Mutating a minibinder against a Thauera Hpt domain

The target was an Hpt domain-containing protein from an unclassified Thauera, and the sequence used may represent just one domain of it.

Target sequence: MAYDKPAHFDPEPLLDDLRGNAGVLASILAVYGPWHADTVSRLRASAAGTDSDATRRLAHTICGALSQFHARQAVALGRALESHCRDNPAGAARTAELIDALIIELEALKSEIEAYVEHHKT

The site was mostly helical. It included a nonpolar stretch (target L14, L18, V24, I28, V31, P34 and W35) and a neighboring patch around target A65, Q68 and F69, along with the charged target residues D17, R19, D38 and R42. The binder was a helical protein of 63 residues.

Starting binder sequence: SKEREEKVKRRIKLLEDEVERLAASPSASKARVERAKAFLKIIKENEDLIGALQKFFRAFINQ

All structures and effects on binding were computed with a model, and none was measured. Each design was made from the best one so far, called the template, and compared with it. Mutations always refer to the binder.

Design 1. K55R changed a lysine in the binder's third helix that only grazed target Q68. Predicted affinity stayed about the same, and the template was kept. The arginine formed a salt bridge with target D17 and a hydrogen bond to Q68. Such polar contacts may do little more than repay the cost of shedding water and immobilizing a long side chain.

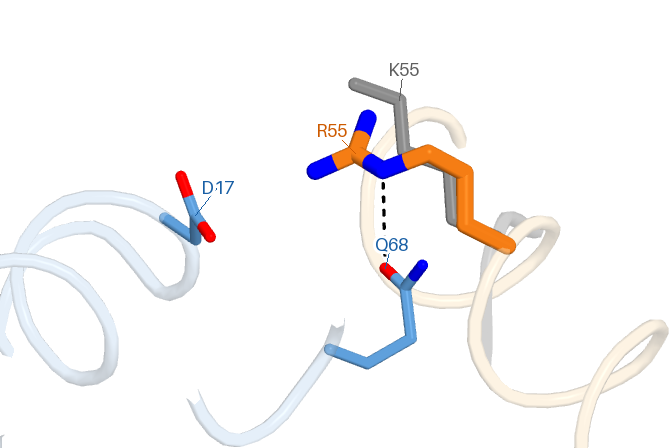
K55R beside target D17 and Q68, with the old side chain in gray, the new one in orange and target residues in blue. Only one of the repeated predictions is pictured each time, with dashes for its possible hydrogen bonds; the description keeps to bonds found in a majority of the models.

Design 2. A38L enlarged an alanine in the second helix that lay just within reach of target V31. The mutation was expected neither to help nor to hurt, so it was set aside. Leucine settled against V31, and binder R35 picked up target P34, but this extra nonpolar contact was apparently too modest to matter.

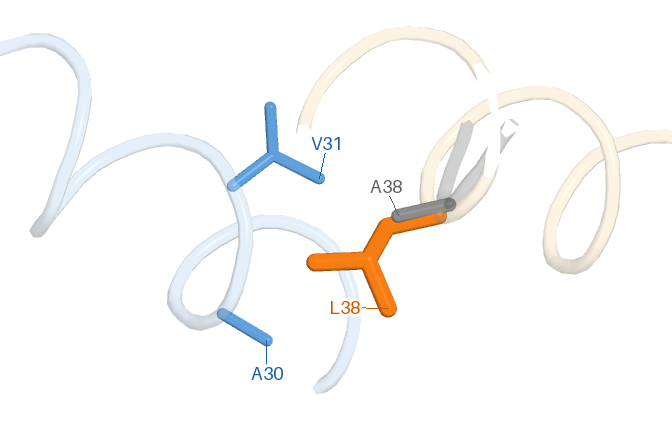
A38L with target A30 and V31.

Design 3. L53K replaced a third-helix leucine that rested against target I28. The design was predicted to bind far worse and was dropped. The model could not place the binder with confidence, so there were no new contacts to interpret. Most likely a charged lysine was costly in a nonpolar spot, whether at the interface or between the binder's own helices.

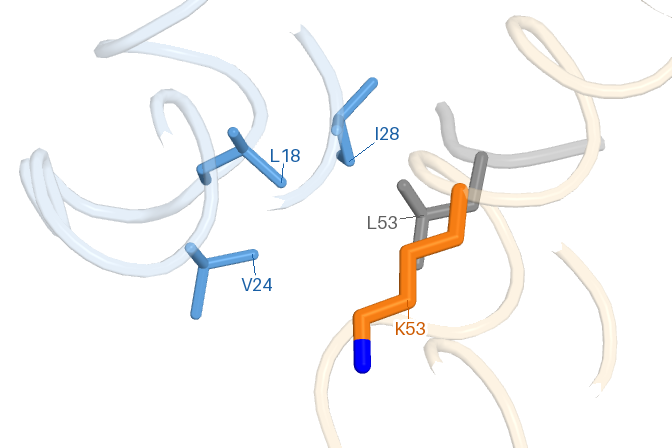
L53K with target L18, V24 and I28.

Design 4. Q63A shortened the binder's C-terminal glutamine, which lay against target T61. Predicted binding was essentially unchanged, and the template stood. The alanine met target W35 instead, suggesting that the glutamine's contact was easily replaced.

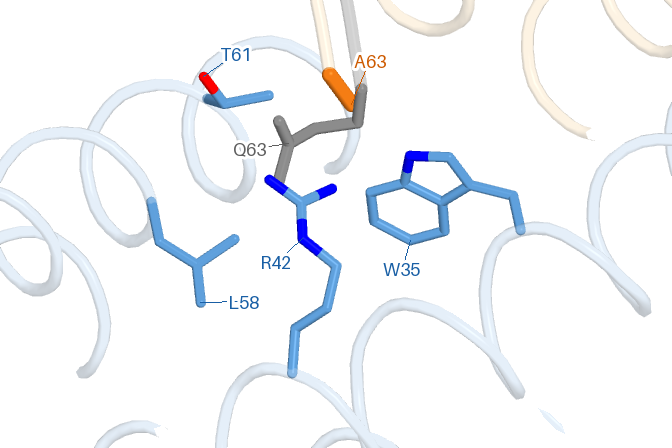
Q63A with target W35, R42, L58 and T61.

Design 5. Q63R put arginine in place of the same glutamine next to target T61. This was predicted to weaken binding and was not kept. The arginine only brushed target H60, T61, G64 and A65. Since alanine had been tolerated, the trouble probably came from adding a long, charged side chain with no partner, more than from losing glutamine.

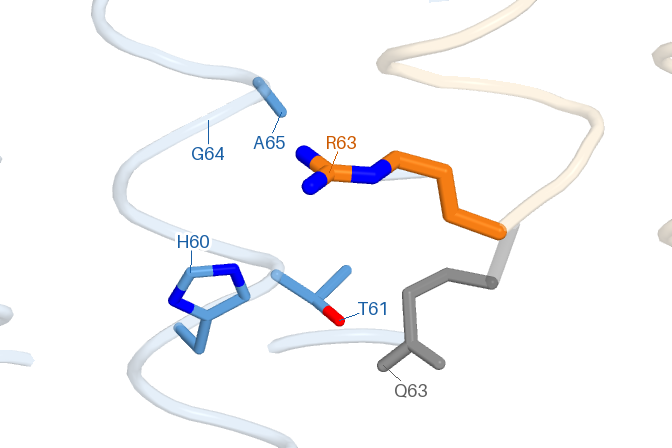
Q63R with target H60, T61, G64 and A65, the old binder laid onto the new pose.

Design 6. R35V changed a second-helix arginine that leaned on target V31 and W35. Predicted affinity increased, and this design became the template. Valine kept those contacts and added target P34. Nearby, binder A31, E34 and A38 came against target D38, P34 and V31, respectively. Toward the binder's C-terminus, A59 lost target A65, F60 lost target Y32 and Q63 lost target T61. A compact nonpolar side chain probably suited this hydrophobic patch better than arginine and let the second helix sit closer.

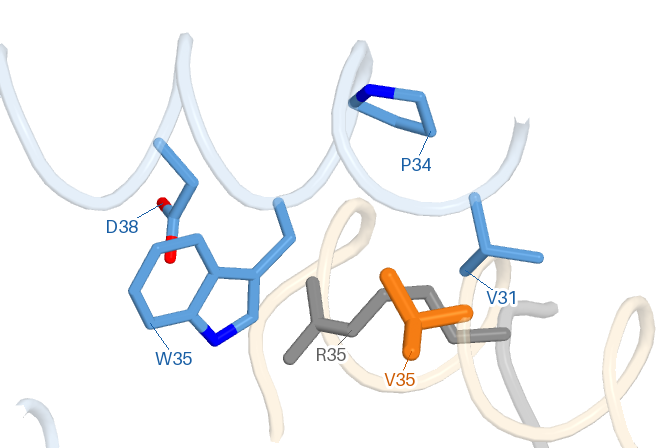
R35V with target V31, P34, W35 and D38.

Design 7. E34V, A59P and F60H were made together. In the template, binder E34 touched target P34, A59 touched target Q68, and F60 nestled among target W35, A65 and F69. The combination was predicted to destabilize the complex greatly and was discarded. V34 made no lasting contact, P59 lay against target G64 and A65, and H60 retained only W35. Binder N46 also lost target V24. Proline may have distorted the third helix, and histidine may have been too polar for its surroundings, but the effects could not be separated.

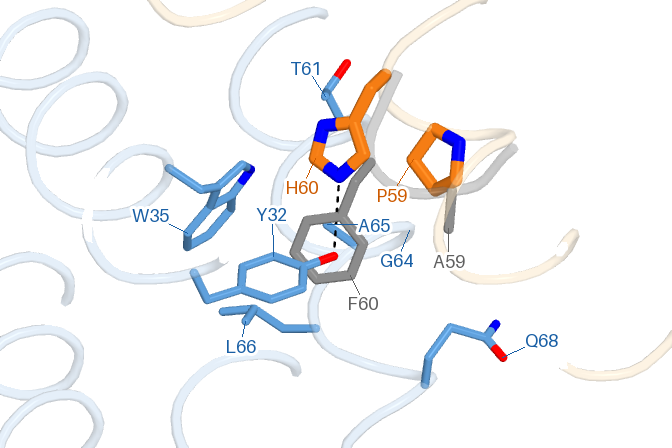
F60H and A59P with target Y32, W35, T61, G64, A65, L66 and Q68.

Design 8. V35T, F56W and F60I came as a set. Binder V35 had contacted target V31, P34 and W35, while F56 sat among target L14, I28, Q68 and F69, and F60 among target W35, A65 and F69. Predicted affinity fell sharply, leaving the template in place. Threonine only skimmed valine's former partners. Tryptophan kept L14 and I28 but exchanged Q68 and F69 for target L18 and L25, and I60 lost A65. Binder S29 and A31 gained contacts with target D38 and P34, respectively, while F39 lost target V31. A hydroxyl on a nonpolar patch and an oversized ring were both plausible causes, though neither was tested alone.

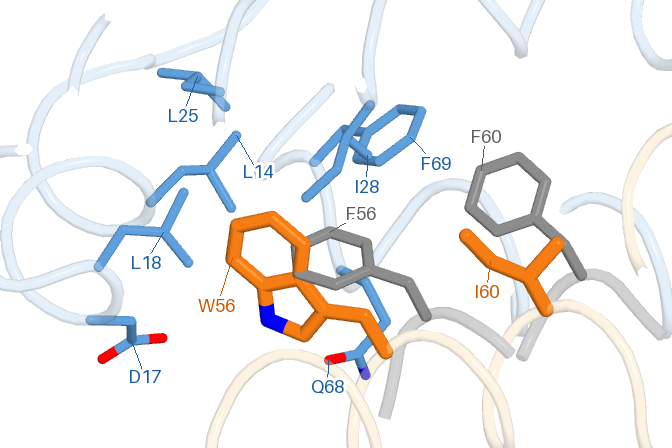
F56W and F60I with target L14, D17, L18, L25, I28, Q68 and F69.

Design 9. A31D, A38M and F56I were combined. Before the change, binder A31 touched target D38, A38 touched target V31, and F56 touched target L14, I28, Q68 and F69. The design was predicted to bind better and became the new template, with all three mutations carried forward. D31 lay against target P34 and D38, M38 stretched across target A30, V31 and P34, and I56 kept phenylalanine's partners except F69. Binder S29 hydrogen-bonded to target D38 and F60 reached target Q68, while A52 lost target D17 and R32 came close to the like-charged target R42. Broader coverage by methionine or a better fit of isoleucine might explain the gain, but no mutation could be credited individually.

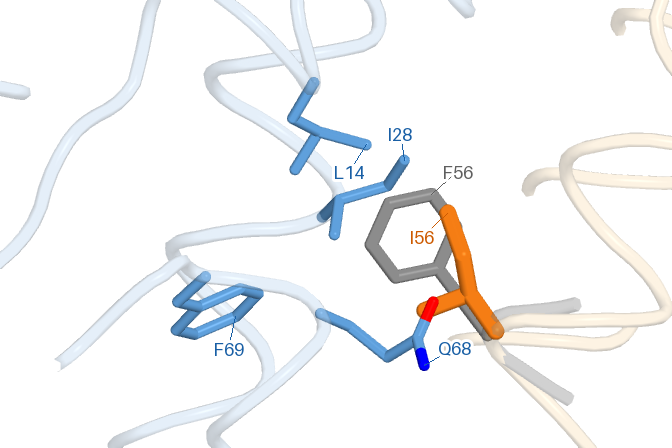
F56I with target L14, I28, Q68 and F69.

Design 10. R32W replaced the second-helix arginine whose positive charge sat near target R42. The mutation was expected to hurt binding and was rejected. Tryptophan removed the pairing of like charges but pressed against target D38. Covering a carboxylate with a bulky, largely nonpolar ring may have cost more than any repulsion it relieved.

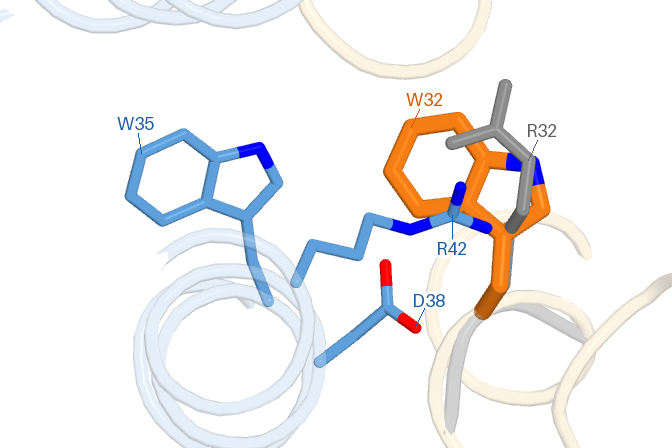
R32W with target W35, D38 and R42.

Design 11. K55R was tried on the current template, where the lysine still made only glancing contact with target Q68. Binding was predicted to be much the same, so lysine stayed. The salt bridge to target D17 and the hydrogen bond to Q68 reappeared, showing that even a reproducible polar contact need not raise predicted affinity.

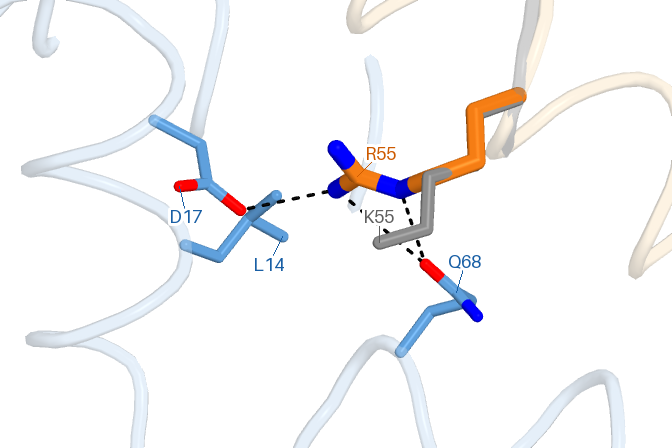
K55R with target L14, D17 and Q68.

Design 12. A52P changed a third-helix alanine in faint contact with target D17 and L18. It had no appreciable effect on predicted affinity and was not adopted. Proline just reached D17. It was probably tolerated because the position lay near the start of the helix, where a missing backbone NH costs little.

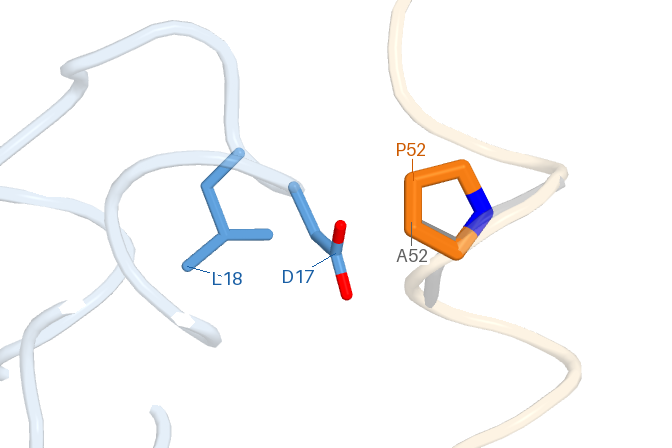
A52P with target D17 and L18.

Design 13. F60I, this time alone, replaced the phenylalanine lying among target W35, A65, Q68 and F69. The complex was predicted to be about as stable as before, and the template was retained. Isoleucine kept only F69. Binder I56 lost target I28, and D31 gained target A37. The contacts did not explain why so much could be lost so cheaply. The result made F60I a less likely culprit in design 8, although the template had since changed.

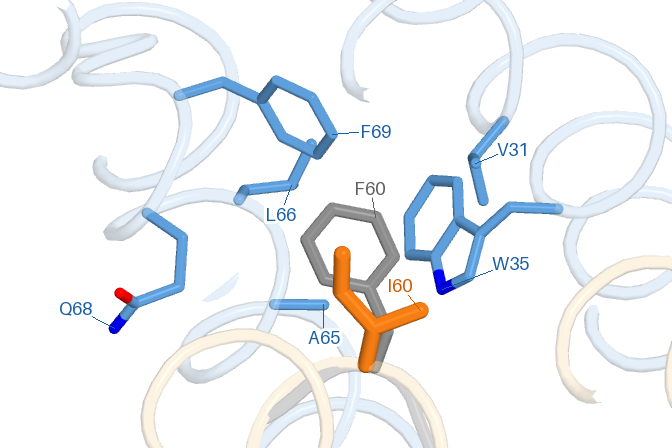
F60I with target V31, W35, A65, L66, Q68 and F69.

Design 14. V35A, D48E and K55R were introduced together. Binder V35 sat against target V31, P34 and W35, the loop residue D48 made a backbone hydrogen bond with target R19, and K55 grazed target Q68. Predicted affinity held level, and none of the mutations was carried forward. Alanine kept P34 and W35, glutamate preserved the backbone bond, and arginine again engaged target D17 and Q68. Binder D31, R32 and A52 gained target A37, D38 and D17, respectively. Position 35 seemed to accept a smaller nonpolar residue, though gains and losses could have cancelled.

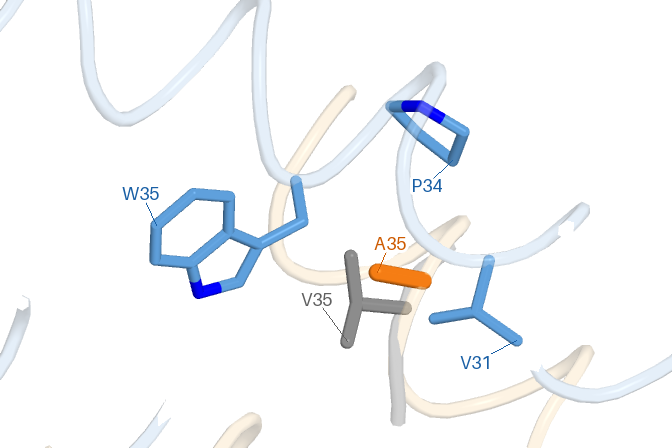
V35A with target V31, P34 and W35.

Design 15. R32H put histidine in place of the binder arginine near target R42. This was predicted neither to strengthen nor to weaken binding, and arginine remained. Histidine made only light contact with target D38 and R42. Taken with design 10, this suggested that the like charges cost little and that the position accepted polar residues more readily than a large hydrophobic ring.

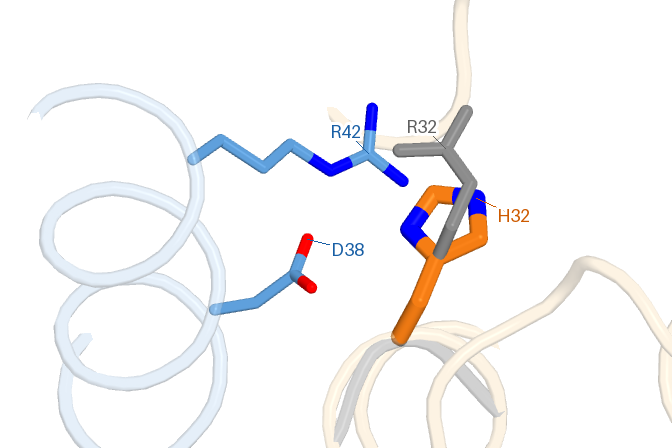
R32H with target D38 and R42.

Design 16. P26G changed a binder loop proline that had no persistent contact with the target. Predicted binding was about the same, and the template was left alone. Glycine made no steady contact either, and any added flexibility apparently mattered little.

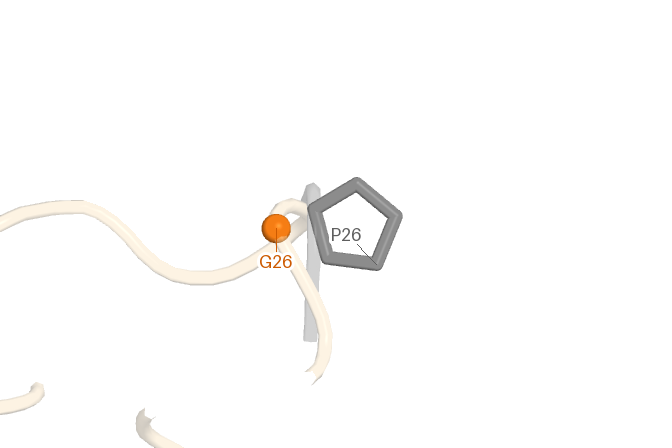
P26G, with no target residue close enough to be drawn.

The best design overall was design 9, which carried A31D, R35V, A38M and F56I. It was predicted to bind far better than the starting binder, and its interface was modelled with confidence.

Final binder sequence: SKEREEKVKRRIKLLEDEVERLAASPSASKDRVEVAKMFLKIIKENEDLIGALQKIFRAFINQ

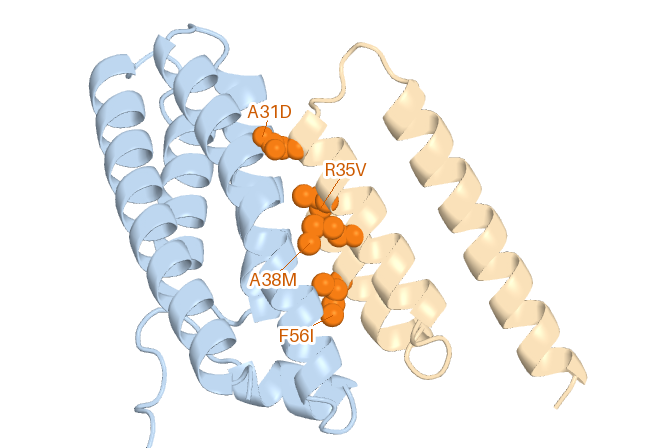
The final complex, with the target in pale blue, the binder in pale orange and side chains that differ from the start as orange spheres.

For this target, the predictions favored a continuous nonpolar face across the binder's second and third helices. Binder V35, M38, F39 and I42 covered the target from S27 and I28 to P34 and W35, while L49, L53 and I56 covered target L14, L18, V24 and I28. The clearest single-mutation lessons were a compact nonpolar residue at binder position 35 and no lysine in place of L53. Methionine at 38 and isoleucine at 56 were favored as part of a set with D31, and position 60 accepted phenylalanine or isoleucine against target F69. Binder F39, I42 and L49 were never mutated, so their importance rested on contacts alone.

At the edges, the best design had hydrogen bonds from binder S29 to target D38 and from binder D48 to target R19, but adding a salt bridge to target D17 brought no predicted gain. The predictions argued against tryptophan at binder position 32 and arginine at 63. They also suggested caution with T35, W56, V34, P59 and H60 in the binder, each seen only in combinations predicted to bind much worse.